Target, a coiled coil domain-containing protein from Methylomonas lenta: MCASVPTPFKIAAMLDLSEYTDAHQSLKPNNSKEHIMKTKNEYIEILATELKELSAEIDVLTEKADKASDLVKQSCVENIEGLRSKQAAAIEKMQELEESRGEAWEELKHTADSIWDELRTGLSAVAAKFK

Starting binder, a 125-residue nanobody: QVQLVESGGGSVQAGGSLRLSCAASGYTDSLDSMGWFRQAPGKEREGVAALINFATYTYYADSVKGRFTVSLDNAKNTVYLQMNSLKPEDTALYYCAAGRRIRRRWLRDESFDYWGQGTQVTVSA

Computed backbone of the complex, before any changes:
Amino acid sequence: MCASVPTPFKIAAMLDLSEYTDAHQSLKPNNSKEHIMKTKNEYIEILATELKELSAEIDVLTEKADKASDLVKQSCVENIEGLRSKQAAAIEKMQELEESRGEAWEELKHTADSIWDELRTGLSAVAAKFK
Amino acid sequence: QVQLVESGGGSVQAGGSLRLSCAASGYTDSLDSMGWFRQAPGKEREGVAALINFATYTYYADSVKGRFTVSLDNAKNTVYLQMNSLKPEDTALYYCAAGRRIRRRWLRDESFDYWGQGTQVTVSA
């Protein structure tokens, strides 16, 4: 997610890499990352990147709804409010993931994946109203 | 290299209002969160309010809920703190802060990567 530029500020931000998964888990020879398993920090970054993209799409749909006929606008209001609510839930889930310790974050993945799926599905449903 | 410049501090009587501004410049495209902290003399710096730049999600310390409102003007890269019903306890040096990632705990110093120099707010009885 972060565009890394080798400046003092960028280097300081990169020093927070210590917040990703336990180094012992990342360095264990058994079941190394050769199984294409994501670390907690990699998973969180993927979710954050997509959340920014989905958030931009919600903004676009909000503007389209504001310019649409009263009938279309009214049919979208509840759905757009639902997307904003799911957006807030996603942000809170990312905090919960960030604060998780050890292997607990893997149990949180199911809920996180569901929230992002709901965002994607909800966005598609709202976008369809403008066809 | 993000720079944060606060303004809008000053002196006001209890019950009054002030609006703080924080202009961000530099590589601001990668900023995901912005917030306000304060430090009274002899006390630790504490989080006041924060928001997520790409969402309408805000956080507030319990001591300021209902009185303070944080907002963002993306076009000007400026975050505001509207402070109403001010109390003498709100007297402090107010800092603007910004972070590159939303993975950090809210209202905690370590959650933010860039800091302003601060603007003084003084509330007299």

The site lay on two helical stretches of the target, N41 to S55 and R84 to E99, which mix hydrophobic side chains with polar and charged ones. Numbering is sequential along each chain, without an antibody scheme, and every mutation belongs to the binder.

All structures and effects on binding here were computational predictions, and none was measured. Each variant was built on and compared with the incumbent, the best design so far. At first this was the starting nanobody, which could not be placed reliably on the target.

## Variant 1

Y59R+R101L was predicted to be tolerated, scoring about level with the start. It added a positive charge to CDR2 and removed one from CDR3. Neither design had a trustworthy placement, so no contacts could be compared, and the start remained the incumbent.

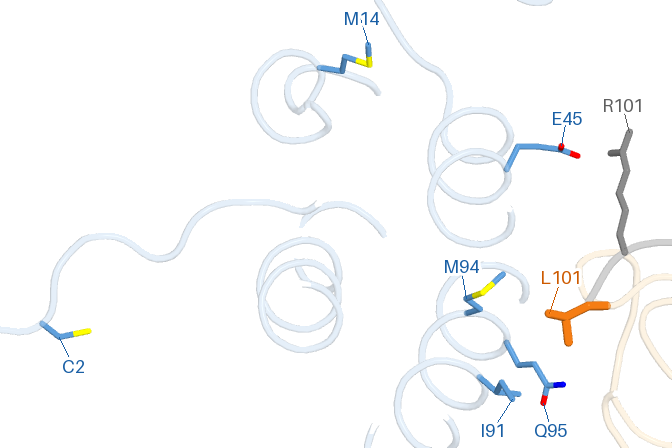
R101L is shown with target M14, E45, I91, M94 and Q95, with the old side chain gray, the new one orange and target residues blue, as in all close-ups. These views use one predicted model apiece and draw its polar contacts as dashes; the text follows the consensus of the predictions, so the two can differ.

## Variant 2

D32K+F54V+I102P+R105G scored below the start and was dropped. It reversed a charge in CDR1, shrank an aromatic residue in CDR2 and altered the backbone freedom of CDR3. With the binding geometry still uncertain, the loss could not be traced to any of these.

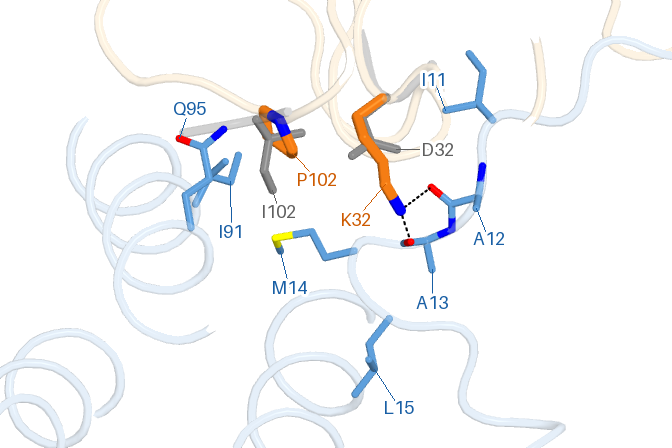
I102P and D32K are shown with target I11, M14, L15, I91 and Q95, the old binder overlaid on the new pose.

## Variant 3

D32Y+Y59L was predicted to be damaging and was not kept. An aromatic ring replaced an acid in CDR1, while CDR2 traded a ring for an aliphatic side chain. Again there was no dependable interface to explain the result.

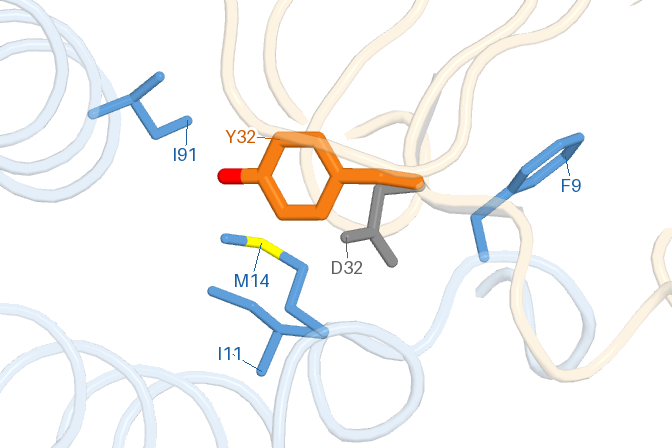
D32Y is shown with target F9, I11, M14 and I91, the old binder overlaid on the new pose.

## Variant 4

With A55Y+Y114F, the design scored below the start, which stayed the incumbent. The pair added bulk to CDR2 and removed a hydroxyl from CDR3, but the nanobody's position remained unresolved and the cause unknown.

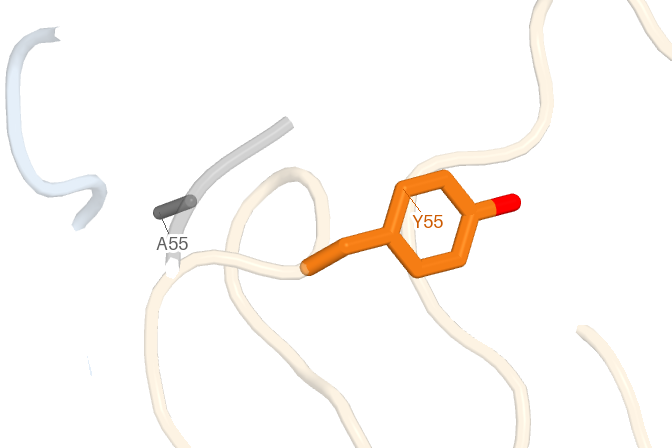
A55Y is shown with the old binder overlaid on the new pose and no target residue near enough to draw.

## Variant 5

D32L+N53T was predicted to be strongly advantageous and became the incumbent. The nanobody now had a credible position on the helices. In CDR1, L32 rested against target K52, while T53 in CDR2 made no consistent contact.

Lysine has a long hydrocarbon stem beneath its charge, which can suit a leucine neighbor. T53 may have helped by shaping its loop, however, and the two mutations were never separated.

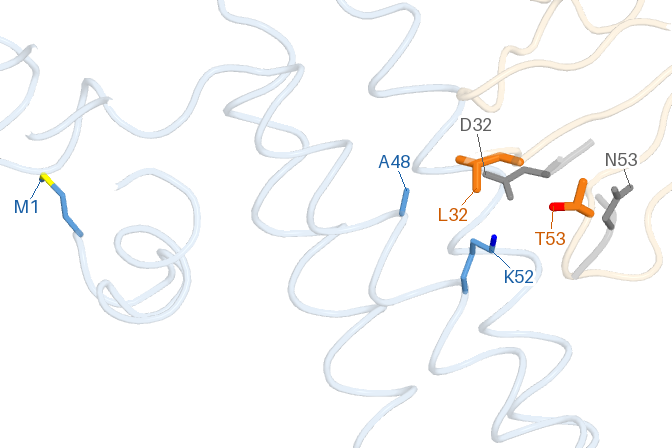
D32L and N53T are shown with target M1, A48 and K52.

## Variant 6

I102L+R104N was predicted to be tolerated, with no real change, so the incumbent stood. In CDR3, I102 had leaned on target Q95, whereas L102 met M94. R104 had lain along target Q95 and E99 and formed a salt bridge with E99, while the shorter, neutral N104 only grazed Q95.

Either that salt bridge was dispensable in this design or the leucine compensated for its loss.

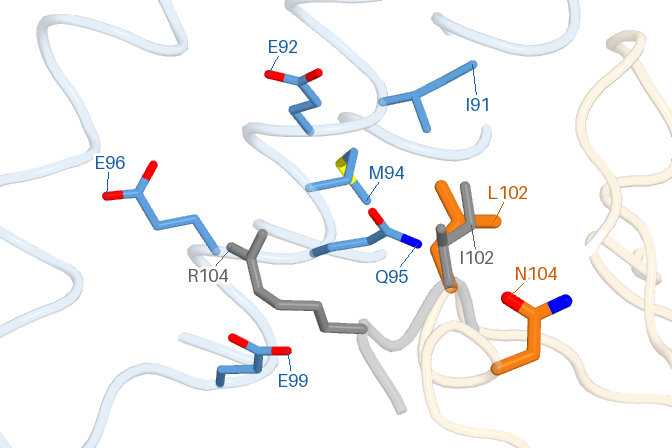
I102L and R104N are shown with target I91, E92, M94, Q95, E96 and E99.

## Variant 7

D29E+F54Y scored far below the incumbent and was discarded. In CDR1, D29 had made a backbone hydrogen bond to target K52, and in CDR2, F54 had nestled among target L51, K52, S55 and I91. The variant could no longer be placed reliably.

Both mutations look conservative, but tyrosine's hydroxyl needs room and a polar partner, which this partly hydrophobic patch may not have offered. The longer acid at 29 could also have contributed.

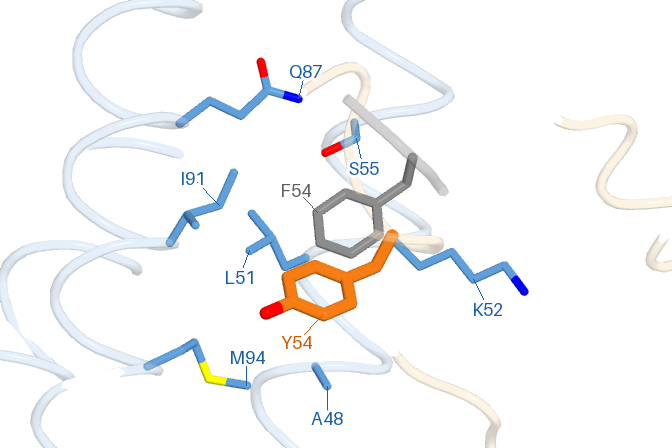
F54Y is shown with target A48, L51, K52, S55, Q87 and I91.

## Variant 8

F54P+R104K was predicted to be severely damaging and was set aside. No credible interface remained to replace the contacts of F54 between the helices or of R104 with target Q95 and E99.

Lysine preserves the positive charge, whereas proline removes the aromatic ring and constrains the backbone. Since losing R104 had been tolerated in variant 6, F54P was the likelier cause.

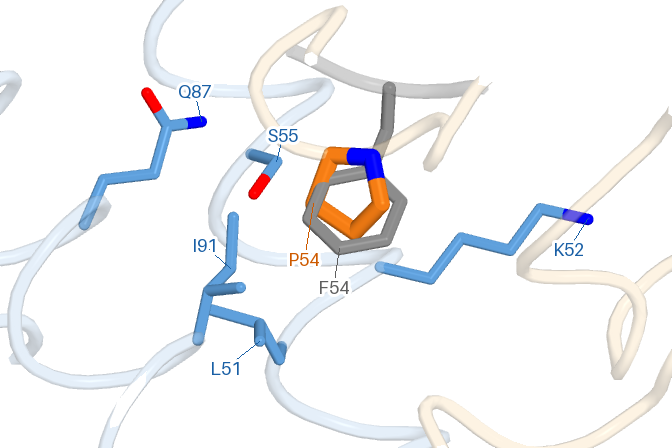
F54P is shown with target L51, K52, S55, Q87 and I91.

## Variant 9

F54Y+R104Y fell far below the incumbent and was not retained. The binder's placement again became uncertain. Tyrosine at 104 could not form a salt bridge with target E99, and tyrosine at 54 brought a hydroxyl to the spot beside target L51 and I91. Two large losses now shared F54Y, which cast suspicion on it without isolating it.

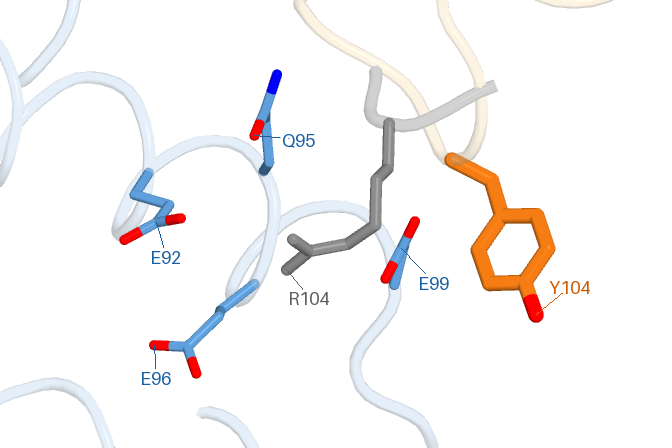
R104Y is shown with target E92, Q95, E96 and E99, the variant overlaid on the earlier design's pose.

## Variant 10

Y57R+Y59N+R101W+R104K was predicted to be damaging, and the incumbent stayed. In CDR2, Y57 had covered target A88 and I91, but R57 reached only I91, and N59 lost the faint touch of Y59 on target Q95.

In CDR3, W101 lay against target N41, I44 and E98 but gave up arginine's hydrogen bond to N41 and salt bridge with E98. K104 preserved the bridge to target E99. The lost polar bonds at 101 offered one plausible explanation, and the thinner CDR2 contacts another.

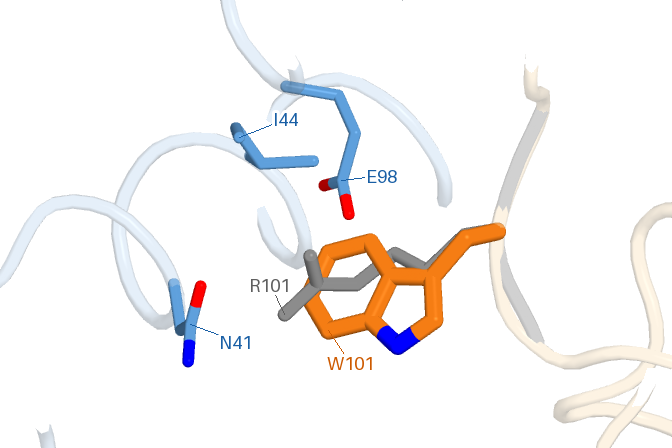
R101W is shown with target N41, I44 and E98, the old binder overlaid on the new pose.

## Variant 11

T56P+Y57I scored far above the incumbent and took its place. T56 had made no lasting contact, whereas P56 sat against target R84. I57 kept the contacts with target A88 and I91 using a smaller side chain. Nearby, binder A55 came to rest on target Q87, and binder Y59 gained a hydrogen bond to target Q95.

Proline's rigidity and isoleucine's compactness may together have seated CDR2 more closely along the helix.

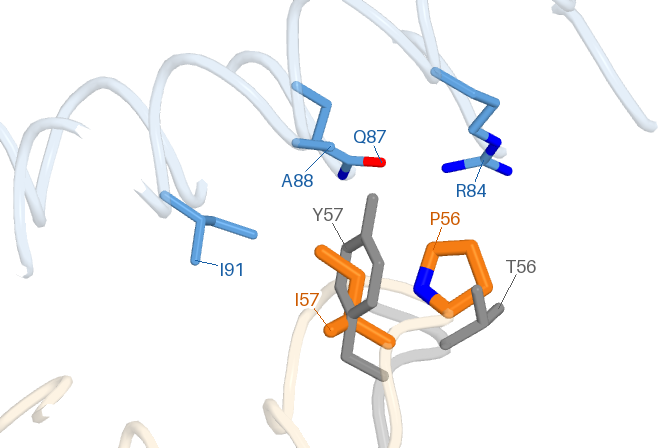
Y57I and T56P are shown with target R84, Q87, A88 and I91.

## Variant 12

I52F+I57Q+I102N+R104Y was predicted to be highly damaging and was dropped. Binder I52 and I57 had both contacted target I91, I102 had met target Q95, and R104 had paired with target E99. The variant had no convincing placement.

Turning two isoleucines polar may have weakened the packing, but the added bulk at 52 and the lost charge at 104 were also candidates.

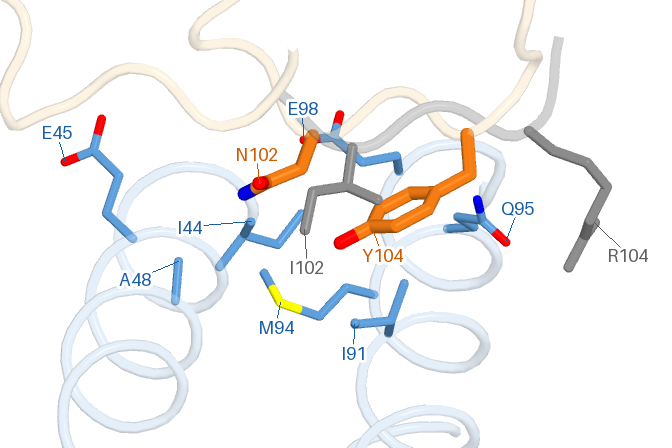
R104Y and I102N are shown with target I44, E45, A48, I91, M94, Q95 and E98, the variant overlaid on the earlier design's pose.

## Variant 13

S33A+I52Y+I102P+F112Y was predicted to be advantageous and became the incumbent. Binder Y52 kept the contact with target I91 and added a hydrogen bond to target Q95. Where I102 had met only Q95, P102 fitted against target I44, M94, Q95 and E98, spanning both helices. Positions 33 and 112 had no consistent contact before or after.

Backbone hydrogen bonds appeared from binder L31 to target K52 and from binder R103 to target Q95, and R104 gained a salt bridge with target E92. In exchange, I57 largely withdrew from target A88 and I91, and Y59 lost its bond to Q95.

Proline may have held CDR3 in a shape suited to the helices. Yet I102P had also been part of variant 2, which scored below the start, so any benefit probably depended on the surrounding sequence.

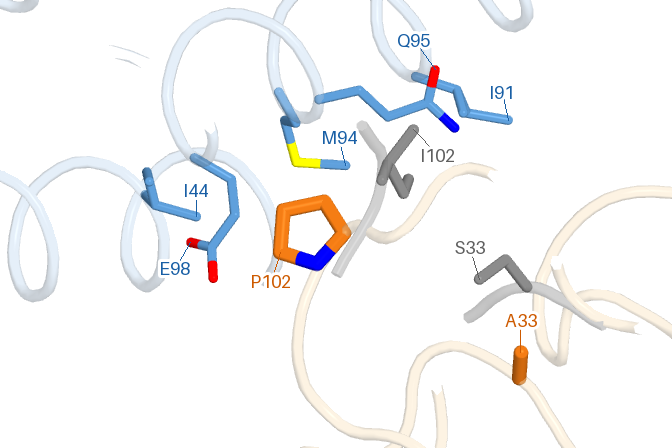
I102P and S33A are shown with target I44, I91, M94, Q95 and E98.

## Variant 14

Y52G+P56H scored far below the incumbent and was discarded, with no reliable placement left. Glycine removed the side chain that had engaged target I91 and Q95, and histidine replaced the rigid ring beside target R84. Both could have loosened CDR2, by leaving a gap and freeing the backbone.

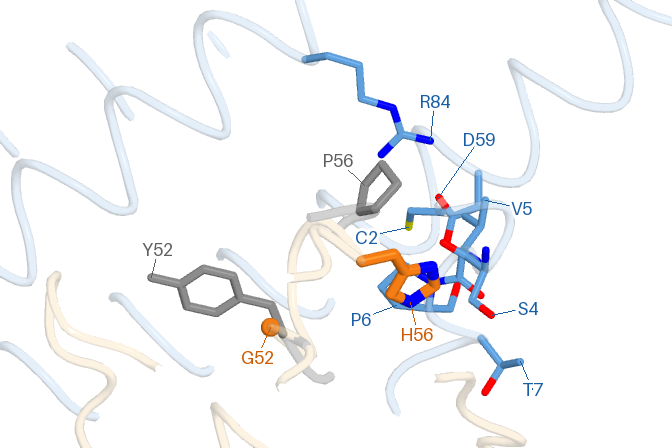
P56H and Y52G are shown with target residues including P6, T7, D59 and R84, the variant overlaid on the earlier design's pose.

## Variant 15

For L32V+R104G, the prediction was heavy damage, so the incumbent stood. L32 had only brushed target A48 and K52, and V32 made no regular contact. R104 had formed salt bridges with target E92 and E99 and a hydrogen bond to Q95, whereas G104 merely grazed Q95.

The binder moved. Its R105 picked up target E99, but P102 lost Q95, and R103 lost its bonds to Q95 and E98. Position 104 may have mattered more by now than in variant 6, or glycine may have made the loop too flexible. A role for L32V could not be excluded.

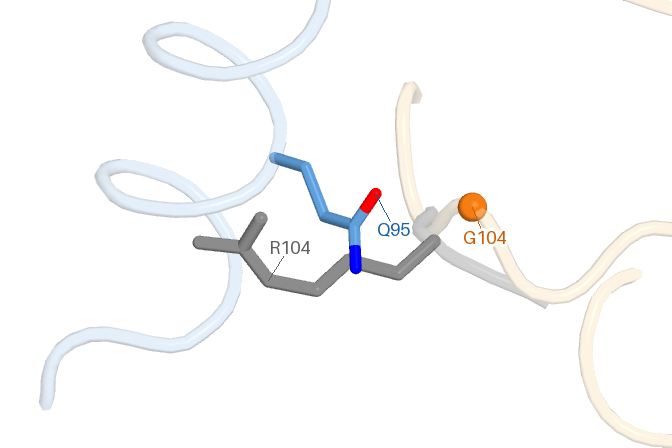
R104G is shown with target Q95, the old binder overlaid on the new pose.

## Variant 16

Y52Q+I57V was predicted to be very damaging and was not kept. Glutamine can form hydrogen bonds, but binder Q52 held neither target I91 nor Q95, and V57 lost isoleucine's marginal contact with I91.

As the nanobody repositioned, its S30 and L32 gained target E45 and A48, but F54 left target L51 and S55, and A55 left target Q87. The tyrosine ring at 52 may therefore have helped position the rest of CDR2.

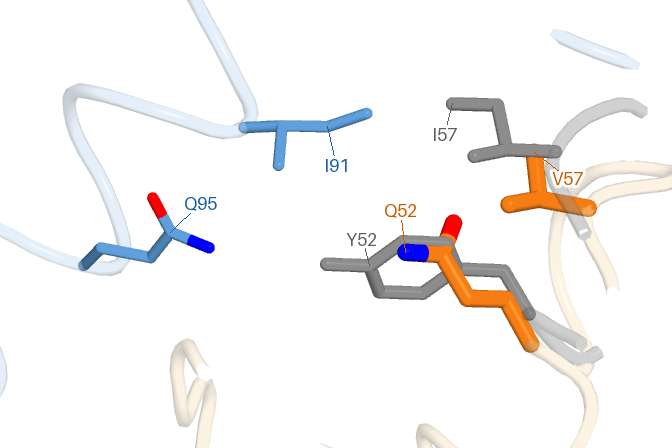
Y52Q and I57V are shown with target I91 and Q95.

## Variant 17

F54A+R104V landed far below the incumbent and was dropped. F54 had filled the space among target L51, K52, S55 and I91, with a backbone hydrogen bond to Q87, while R104 had linked target E92, Q95 and E99. Small nonpolar side chains could supply neither the bulk nor the charge, which probably explained why no dependable complex remained.

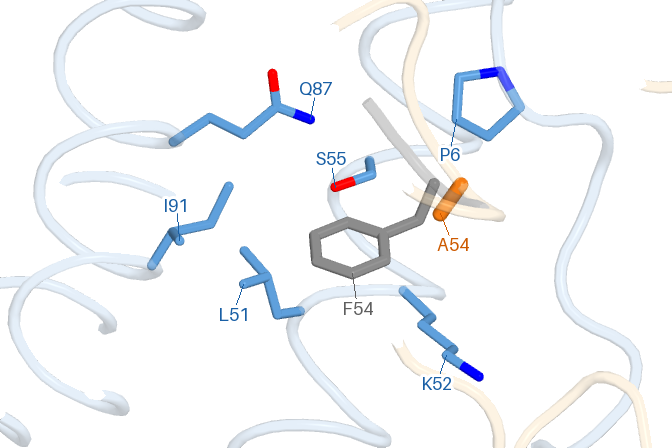
F54A is shown with target P6, L51, K52, S55, Q87 and I91, the variant overlaid on the earlier design's pose.

## Variant 18

L31I+L32D+Y52I+P102I was predicted to be strongly damaging, leaving the incumbent in place. In CDR1, D32 formed a salt bridge with target K52, but the backbone bonds to that lysine from positions 29 and 31 vanished. Binder I52 only skimmed target I91, and I102 met target I91 and M94 in place of proline's broader footprint.

The binder settled differently: I57 regained target A88, while F54 lost its bond to target Q87 and R101 no longer lay against target E98. The new salt bridge apparently could not offset these scattered losses.

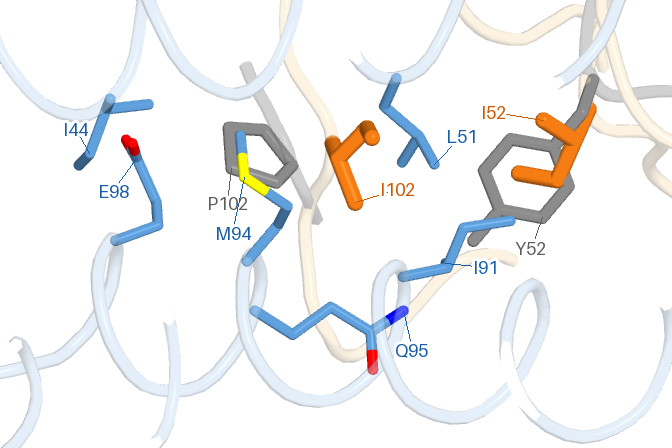
P102I and Y52I are shown with target I44, L51, I91, M94, Q95 and E98.

## What the target wants from a binder

The best design was variant 13, which scored far above the start and had a confidently predicted interface. It carried D32L+S33A+I52Y+N53T+T56P+Y57I+I102P+F112Y.

Its sequence: QVQLVESGGGSVQAGGSLRLSCAASGYTDSLLAMGWFRQAPGKEREGVAALYTFAPITYYADSVKGRFTVSLDNAKNTVYLQMNSLKPEDTALYYCAAGRRPRRRWLRDESYDYWGQGTQVTVSA

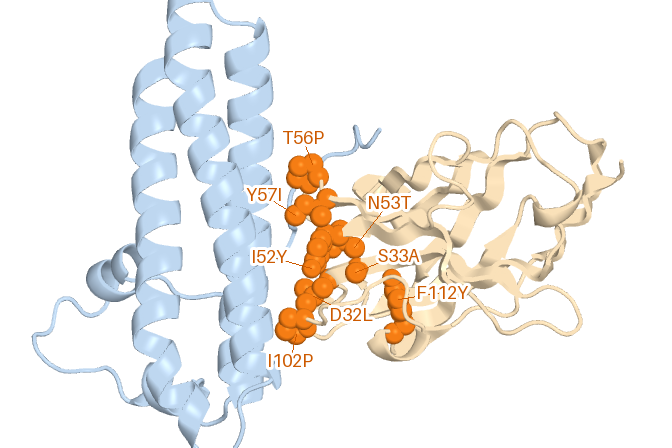
The whole final complex is shown with the target pale blue, the binder pale orange and side chains that differ from the start as orange spheres.

The predictions favored a binder that bridged both helices, though mutations always came in groups and individual preferences remained inferences. In CDR2, they favored phenylalanine at 54 against target L51, K52, S55 and I91, and tyrosine at 52, with its ring on target I91 and a hydrogen bond to Q95. Compact A55 and P56 extended the contact to target Q87 and R84.

In CDR3, they favored proline at 102 against target I44, M94, Q95 and E98, flanked by positive side chains facing the target's glutamates. R101 and R103 paired with E98, and R104 with E92 and E99, although asparagine at 104 had been tolerated in an earlier design. In CDR1, D29 and L31 held target K52 through backbone hydrogen bonds, with leucine the favored neighbor at 32.

The predictions argued against replacing F54, even with tyrosine, against trading Y52 for a smaller side chain, and against stripping position 104 to glycine or valine. They also disfavored gaining a salt bridge at 32 at the expense of the backbone bonds and close packing around it.